Biochemist: The target is the eIF-4F 25 kDa subunit from Panheteroptera.

Target sequence: MEVVNYWDYKHPLEHTWTLWYLDSTRTKNWEECLMEVGSFSTIEDFWCFFNHIKPVSHLKVGCDYSLFKRGIRPMWEDDANKDGGRWMINVDKKTTTPGLDKYWLELVMCMIGECFTDHNENVNGATVNIRGKGNRISLWTRNTSNENGGMIKLGLKLKSVIGLAPNQVITFQTHQDCAKNNSSLAKATYFI

Starting minibinder: MSIVEKVEEALKKLPFTKEQVEELAELYAELKETEEYENDPDVRHLAMIALFEIVKTKKELAQ

The two are predicted to dock like this:
């Protein structure tokens, strides 16, 4: 058996992740706008995707990237998502340094690196949405529980990871509430 | 030695003791503040390797 230098092999992730792209400007039903870009399970393969797709800040209005654990679709109706929710970070188009690209990269690195630790099993994926009114990064969860303050701790870690100012509020909404209340008017279940 | 070189050297010390992983965590934090991290894909790749090793080792040491 040969001893392999740390740098001579690919570095495995805990999970396989699937990258998705949405272009809602194609004027077709939602499912036709959604494209599976590919899957990866190593740091090296992640960079093969990340370095060869458009930076998030360069996407057209109406487009999304999504990164979810393999087998979970980036839709709230997926069995893994339906009873969960999302932490939402609104990123003003005026915010440029650090900006959207840095926030997204830092979140993705933390998520696929299992940096949410005790909360990693509750993390299903993340999305970034480019919209005319402003951009949004969301961290999607399997459940909505705040048992022992767990959901709040996850949200605080999220703010820390992406470097949000202490006074910038993020909100958590359940997917069920978003579906029932017109998502633009849905009330937050948690905020920090 | 540059911060990039310090991180590379620290990563060669696997498997890490508690002291070594804390040293790497400090170096990682410093690396993320550099222009090289912002501008060089290879430095970002190195940072990601460092981050993942820190997280894995801290989890193992906490068990």

Structural biologist: Every structure and change in binding discussed here comes from a prediction model, with nothing measured at the bench.

Biochemist: What does M48Y do, in the binder's fourth helix?

Structural biologist: M48 lies against the target's I43, F46, W47, M109 and I112. With tyrosine, computed binding drops sharply, and the model cannot place the binder reliably. This greasy patch probably has no good way to accommodate a hydroxyl on the end of a rigid ring. We keep methionine.

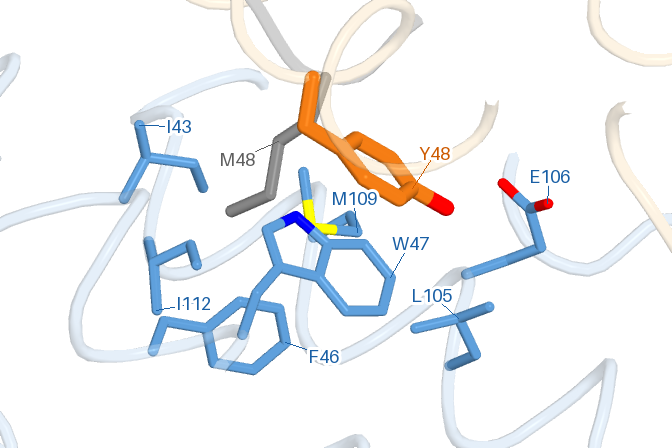
M48Y beside target I43, F46, W47, M109 and I112, with the old side chain gray, the new one orange and the target's residues blue. Throughout, dashed lines are the polar contacts of just the one model drawn; the text goes by what most predictions agree on, which may be fewer bonds.

Biochemist: How about L14A, in a binder loop?

Structural biologist: L14 rests on the target's Y6. Predicted binding is essentially unchanged, so the baseline stands. Alanine makes no lasting contact, and some other interactions are lost, but binder E8 and L11 now meet Y6, which may compensate.

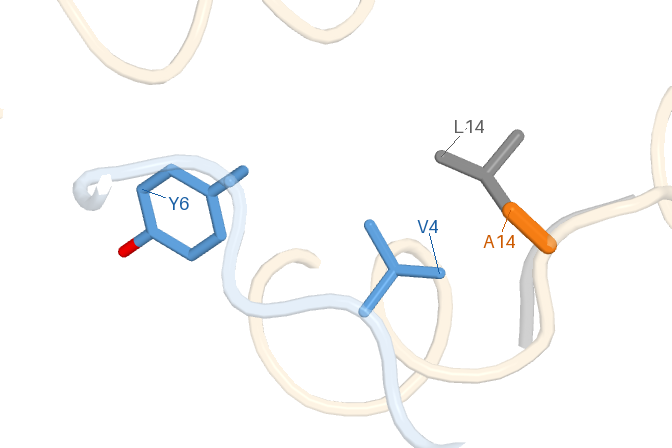
L14A with target V4 and Y6.

Biochemist: And E53Y, in the fourth helix?

Structural biologist: E53 lies against the target's Y6 and hydrogen-bonds to it. The mutant outperforms in silico and becomes the baseline. Tyrosine packs against target Y6 and H11 and hydrogen-bonds to H11, so it plausibly helps by adding a broad surface while keeping a polar tip. Binder F52 also shifts from target L13 and I112 toward H11 and P12, and binder K59 gains a salt bridge to target E14.

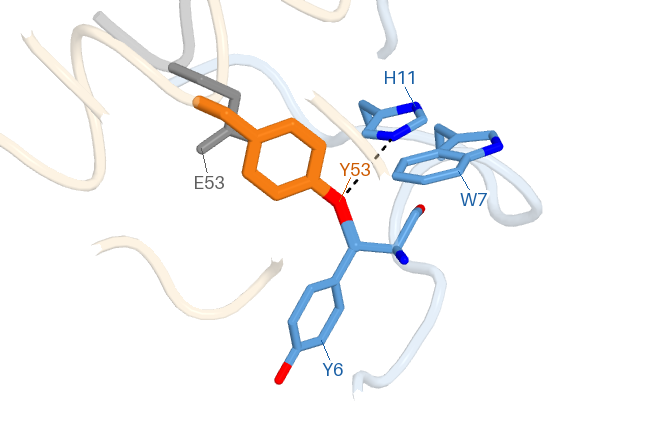
E53Y with target Y6, W7 and H11.

Biochemist: What happens with F52S next door?

Structural biologist: F52 now sits against the target's H11, P12 and I43. Computed binding holds about level, and the baseline keeps phenylalanine. Serine only grazes P12 and I43, which suggests that the ring contributes less than its contacts imply.

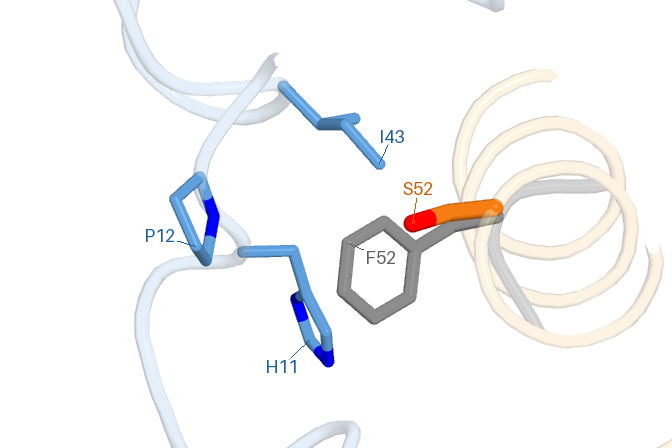
F52S with target H11, P12 and I43.

Biochemist: What about H45F/F52A together?

Structural biologist: H45, also in the fourth helix, leans on the target's E44 and W47, and F52 on H11, P12 and I43. This mutant is much less likely to bind, by the model, and has no dependable docked arrangement. Since serine is tolerated at 52, I suspect the loss of a polar group beside E44, but neither substitution is tested alone. Both are dropped.

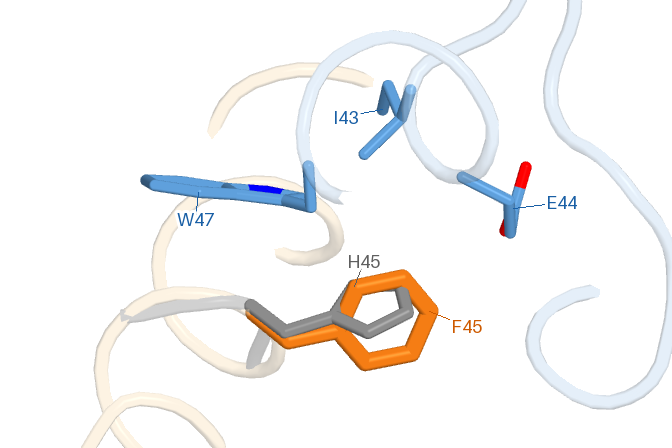
H45F, laid onto the baseline's pose, with target I43, E44 and W47.

Biochemist: How does M48L compare with the baseline?

Structural biologist: Methionine is still on the patch formed by target I43, F46, W47, M109 and I112. The substitution is computed to be neutral and is not kept. Leucine covers the same patch apart from I112, and binder H45 picks up target W7. A nonpolar side chain of similar size seems to be an adequate substitute.

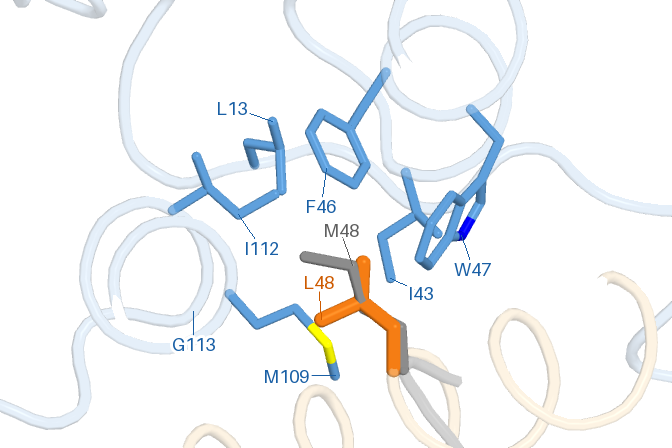
M48L with target I43, F46, W47, M109 and I112.

Biochemist: And Y53R?

Structural biologist: Y53 packs against the target's Y6 and H11, with a hydrogen bond to H11. Arginine is computed to be strongly unfavorable, so tyrosine stays. The new side chain merely brushes target Y9, binder F52 leaves H11 and P12, and the salt bridge from binder K59 disappears. A flexible, positive side chain apparently cannot hold this spot as tyrosine or even glutamate does.

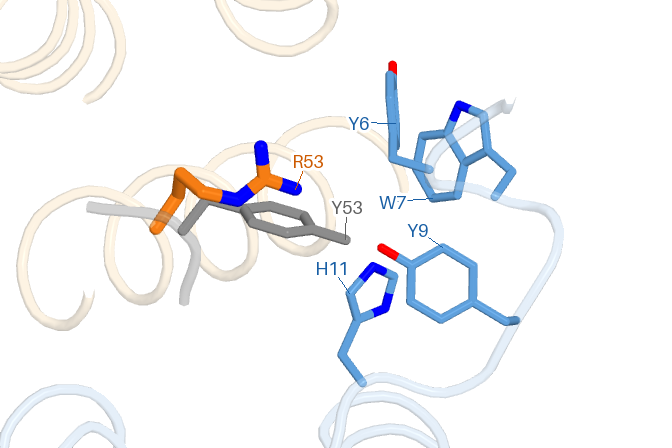
Y53R with target Y6, W7, Y9 and H11.

Biochemist: What does E8W do in the binder's first helix?

Structural biologist: E8 has only a glancing contact with the target's W7. The mutant underperforms in silico and is set aside. Tryptophan does pack against target Y6 and W7, so the contacts don't explain the decline. More contact is not automatically an improvement.

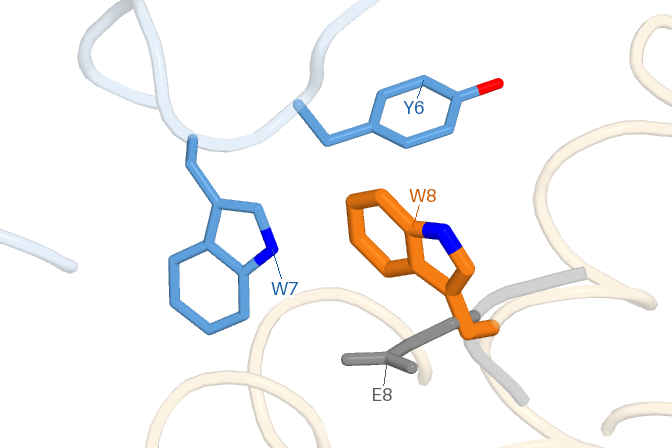
E8W with target Y6 and W7.

Biochemist: What about H45Y/M48F?

Structural biologist: H45 touches the target's E44 and W47, while M48 covers I43, F46, W47, M109 and I112. Computed binding goes up, and both substitutions join E53Y in the baseline. Y45 adds packing against target I43 and a hydrogen bond to E44. F48 keeps all of methionine's partners and reaches G113, and binder I49 now meets target I43. Phenylalanine may fill the patch without the burden of tyrosine's hydroxyl, though the gain belongs to the pair and cannot be divided between them.

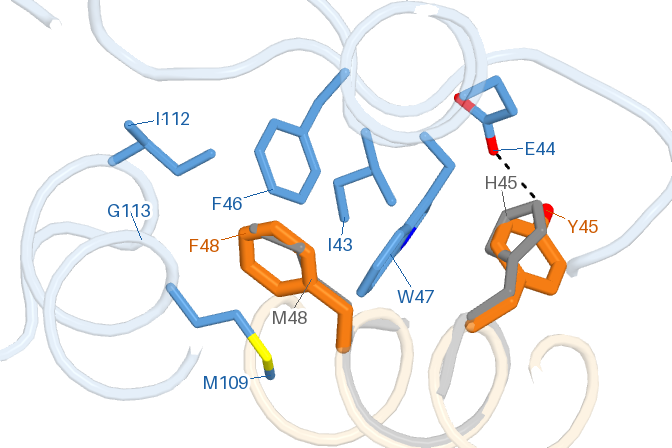
H45Y/M48F with target I43, E44, F46, W47, M109, I112 and G113.

Biochemist: How does F48P fare?

Structural biologist: F48 spans the target's I43, F46, W47, M109, I112 and G113. Proline underperforms by a wide margin in silico, leaving no trustworthy model of the complex. It lacks the backbone NH that a helix needs and has little reach, so it probably both distorts the helix and vacates the patch.

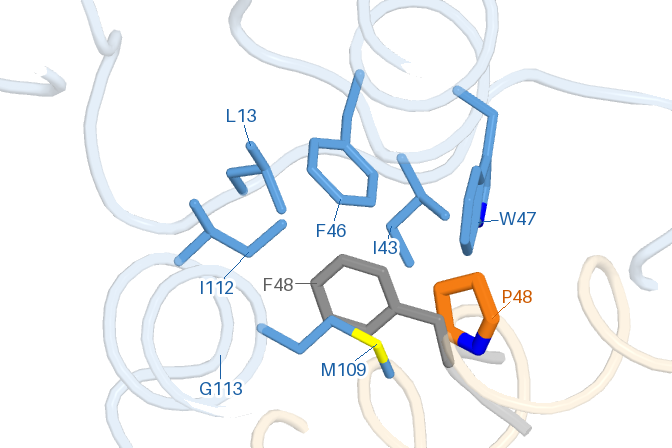
F48P with target I43, F46, W47, M109, I112 and G113.

Biochemist: And F48W?

Structural biologist: The baseline still has phenylalanine on that same nonpolar surface. With tryptophan, the binder is far less likely to bind, by the model. The indole retains most of the contacts, gaining target L105 and losing G113. That small exchange hardly explains so large a drop, but the bigger ring may fit poorly, or its NH may lack a partner.

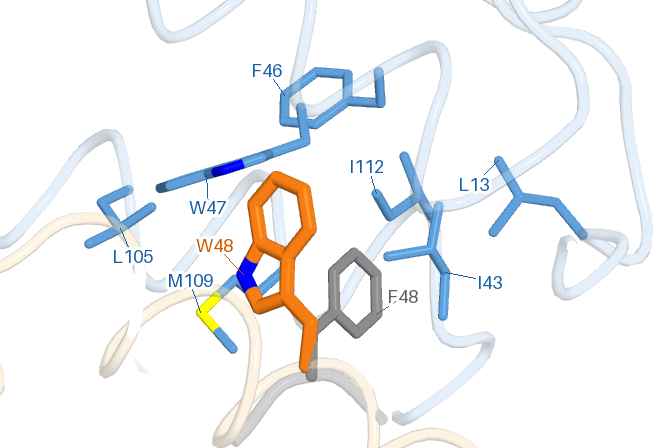
F48W with target I43, F46, W47, L105, M109 and I112.

Biochemist: What does F48V give?

Structural biologist: It again replaces the ring that reaches from target I43 across to G113. Computed binding falls steeply, and the binder's placement becomes uncertain, so F48 stays. Valine is nonpolar, but it is shorter than leucine or methionine and its beta branch suits helices less well. Hydrophobicity alone seems insufficient here.

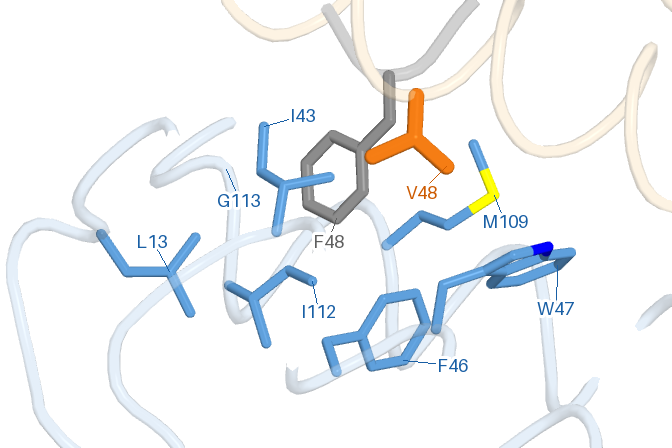
F48V with target I43, F46, W47, M109, I112 and G113.

Biochemist: How about F52T/V55H, both in the fourth helix?

Structural biologist: F52 contacts the target's H11, P12 and I43, while V55 just skims G113, E114 and C115. The pair is computed to be highly unfavorable and is discarded, with no convincing bound structure to inspect. Histidine might crowd the target around G113, or threonine might weaken the helix, but this mutant cannot tell us which substitution is responsible.

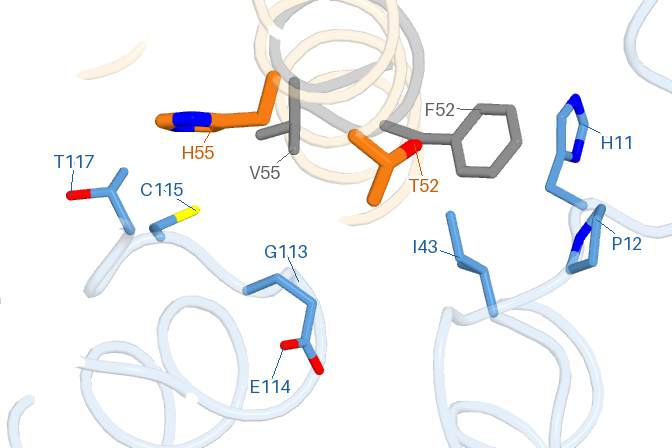
F52T/V55H with target H11, P12, I43, G113, E114 and C115.

Biochemist: What happens with Y45N?

Structural biologist: Y45 lies along the target's I43, E44 and W47 and hydrogen-bonds to E44. The mutant performs about like the baseline in silico, and tyrosine is retained. Asparagine gives up I43 and E44 but packs against W47 and hydrogen-bonds to it. So a ring appears optional at 45. Histidine, tyrosine and asparagine can all form hydrogen bonds, which may be what this site prefers.

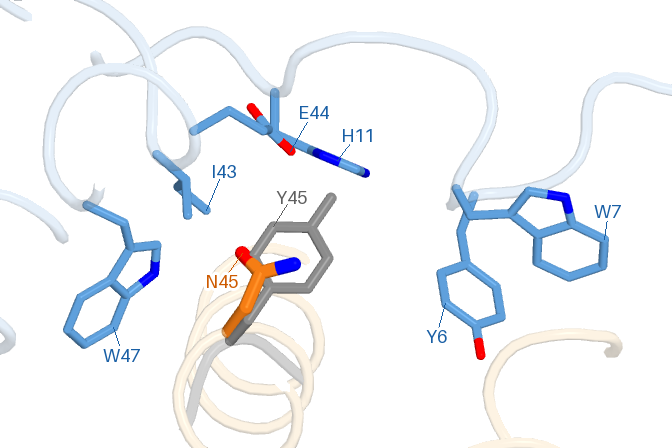
Y45N with target I43, E44 and W47.

Biochemist: And I49F, one turn along the helix?

Structural biologist: I49 nestles against the target's Y6, H11 and I43. Computed binding goes down a long way, so isoleucine remains. Phenylalanine keeps those partners and adds W7, but binder R44 loses target W47, and binder Y45 loses both its packing and its hydrogen bond with target E44. The extra bulk probably nudges the neighboring part of the helix out of position.

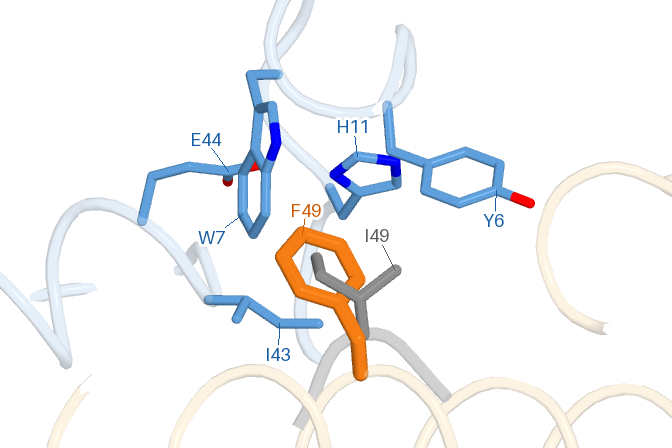
I49F with target Y6, W7, H11, I43 and E44.

Biochemist: What does L14Y do in the binder's loop?

Structural biologist: In the current baseline, L14 has no consistent contact with the target. The mutant is more likely to bind, by the model, and is adopted. Y14 packs against target V3, while binder K12 meets V4 and binder Y53 also reaches V3. Y53 loses its hydrogen bond to target H11, and binder I49 loses target I43. The longer ring may help gather the target's N-terminal stretch against the binder, outweighing those losses.

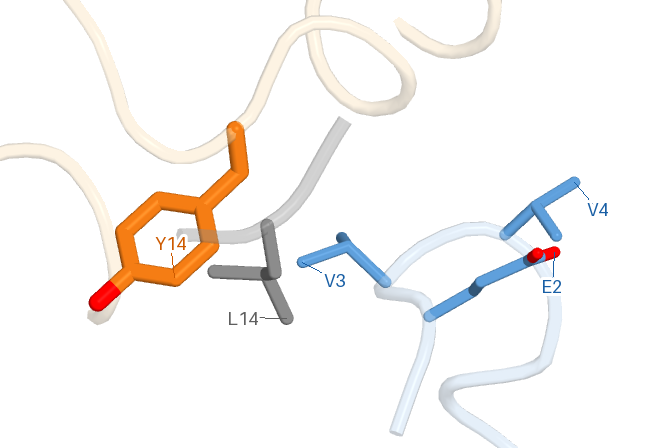
L14Y with target E2, V3 and V4.

Biochemist: Which design comes out best overall?

Structural biologist: The one carrying L14Y/H45Y/M48F/E53Y. Its interface is modelled with confidence, and it is predicted to bind far better than the starting design.

Final sequence: MSIVEKVEEALKKYPFTKEQVEELAELYAELKETEEYENDPDVRYLAFIALFYIVKTKKELAQ

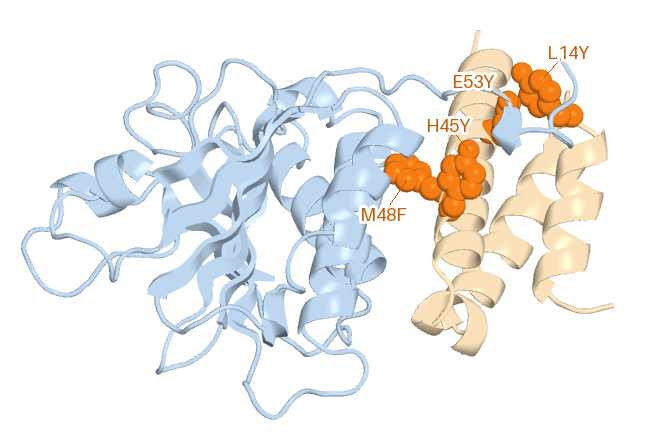
The final complex, with the target pale blue, the binder pale orange and the side chains that differ from the start as orange spheres.

Biochemist: So what does this target want from a binder?

Structural biologist: The predictions favor a helix that puts a well-fitted nonpolar side chain, from binder position 48, on the target's I43, F46, W47, M109 and I112. Phenylalanine serves in the best design, and methionine and leucine are about equivalent to each other. Around it, they favor a hydrogen-bonding residue at 45 near target E44 and W47, isoleucine at 49 against Y6 and H11, tyrosine at 53 beside H11, and tyrosine at 14 reaching V3. Position 52 tolerates serine despite the contacts its ring makes.

At the edges, the final model has salt bridges from binder K32, E38 and K59 to target E106, K102 and E14, respectively, though no mutant tests those positions directly. The predictions argue against tyrosine, tryptophan, valine or proline at 48, phenylalanine at 49, arginine at 53 and tryptophan at 8, and against the pairs H45F/F52A and F52T/V55H.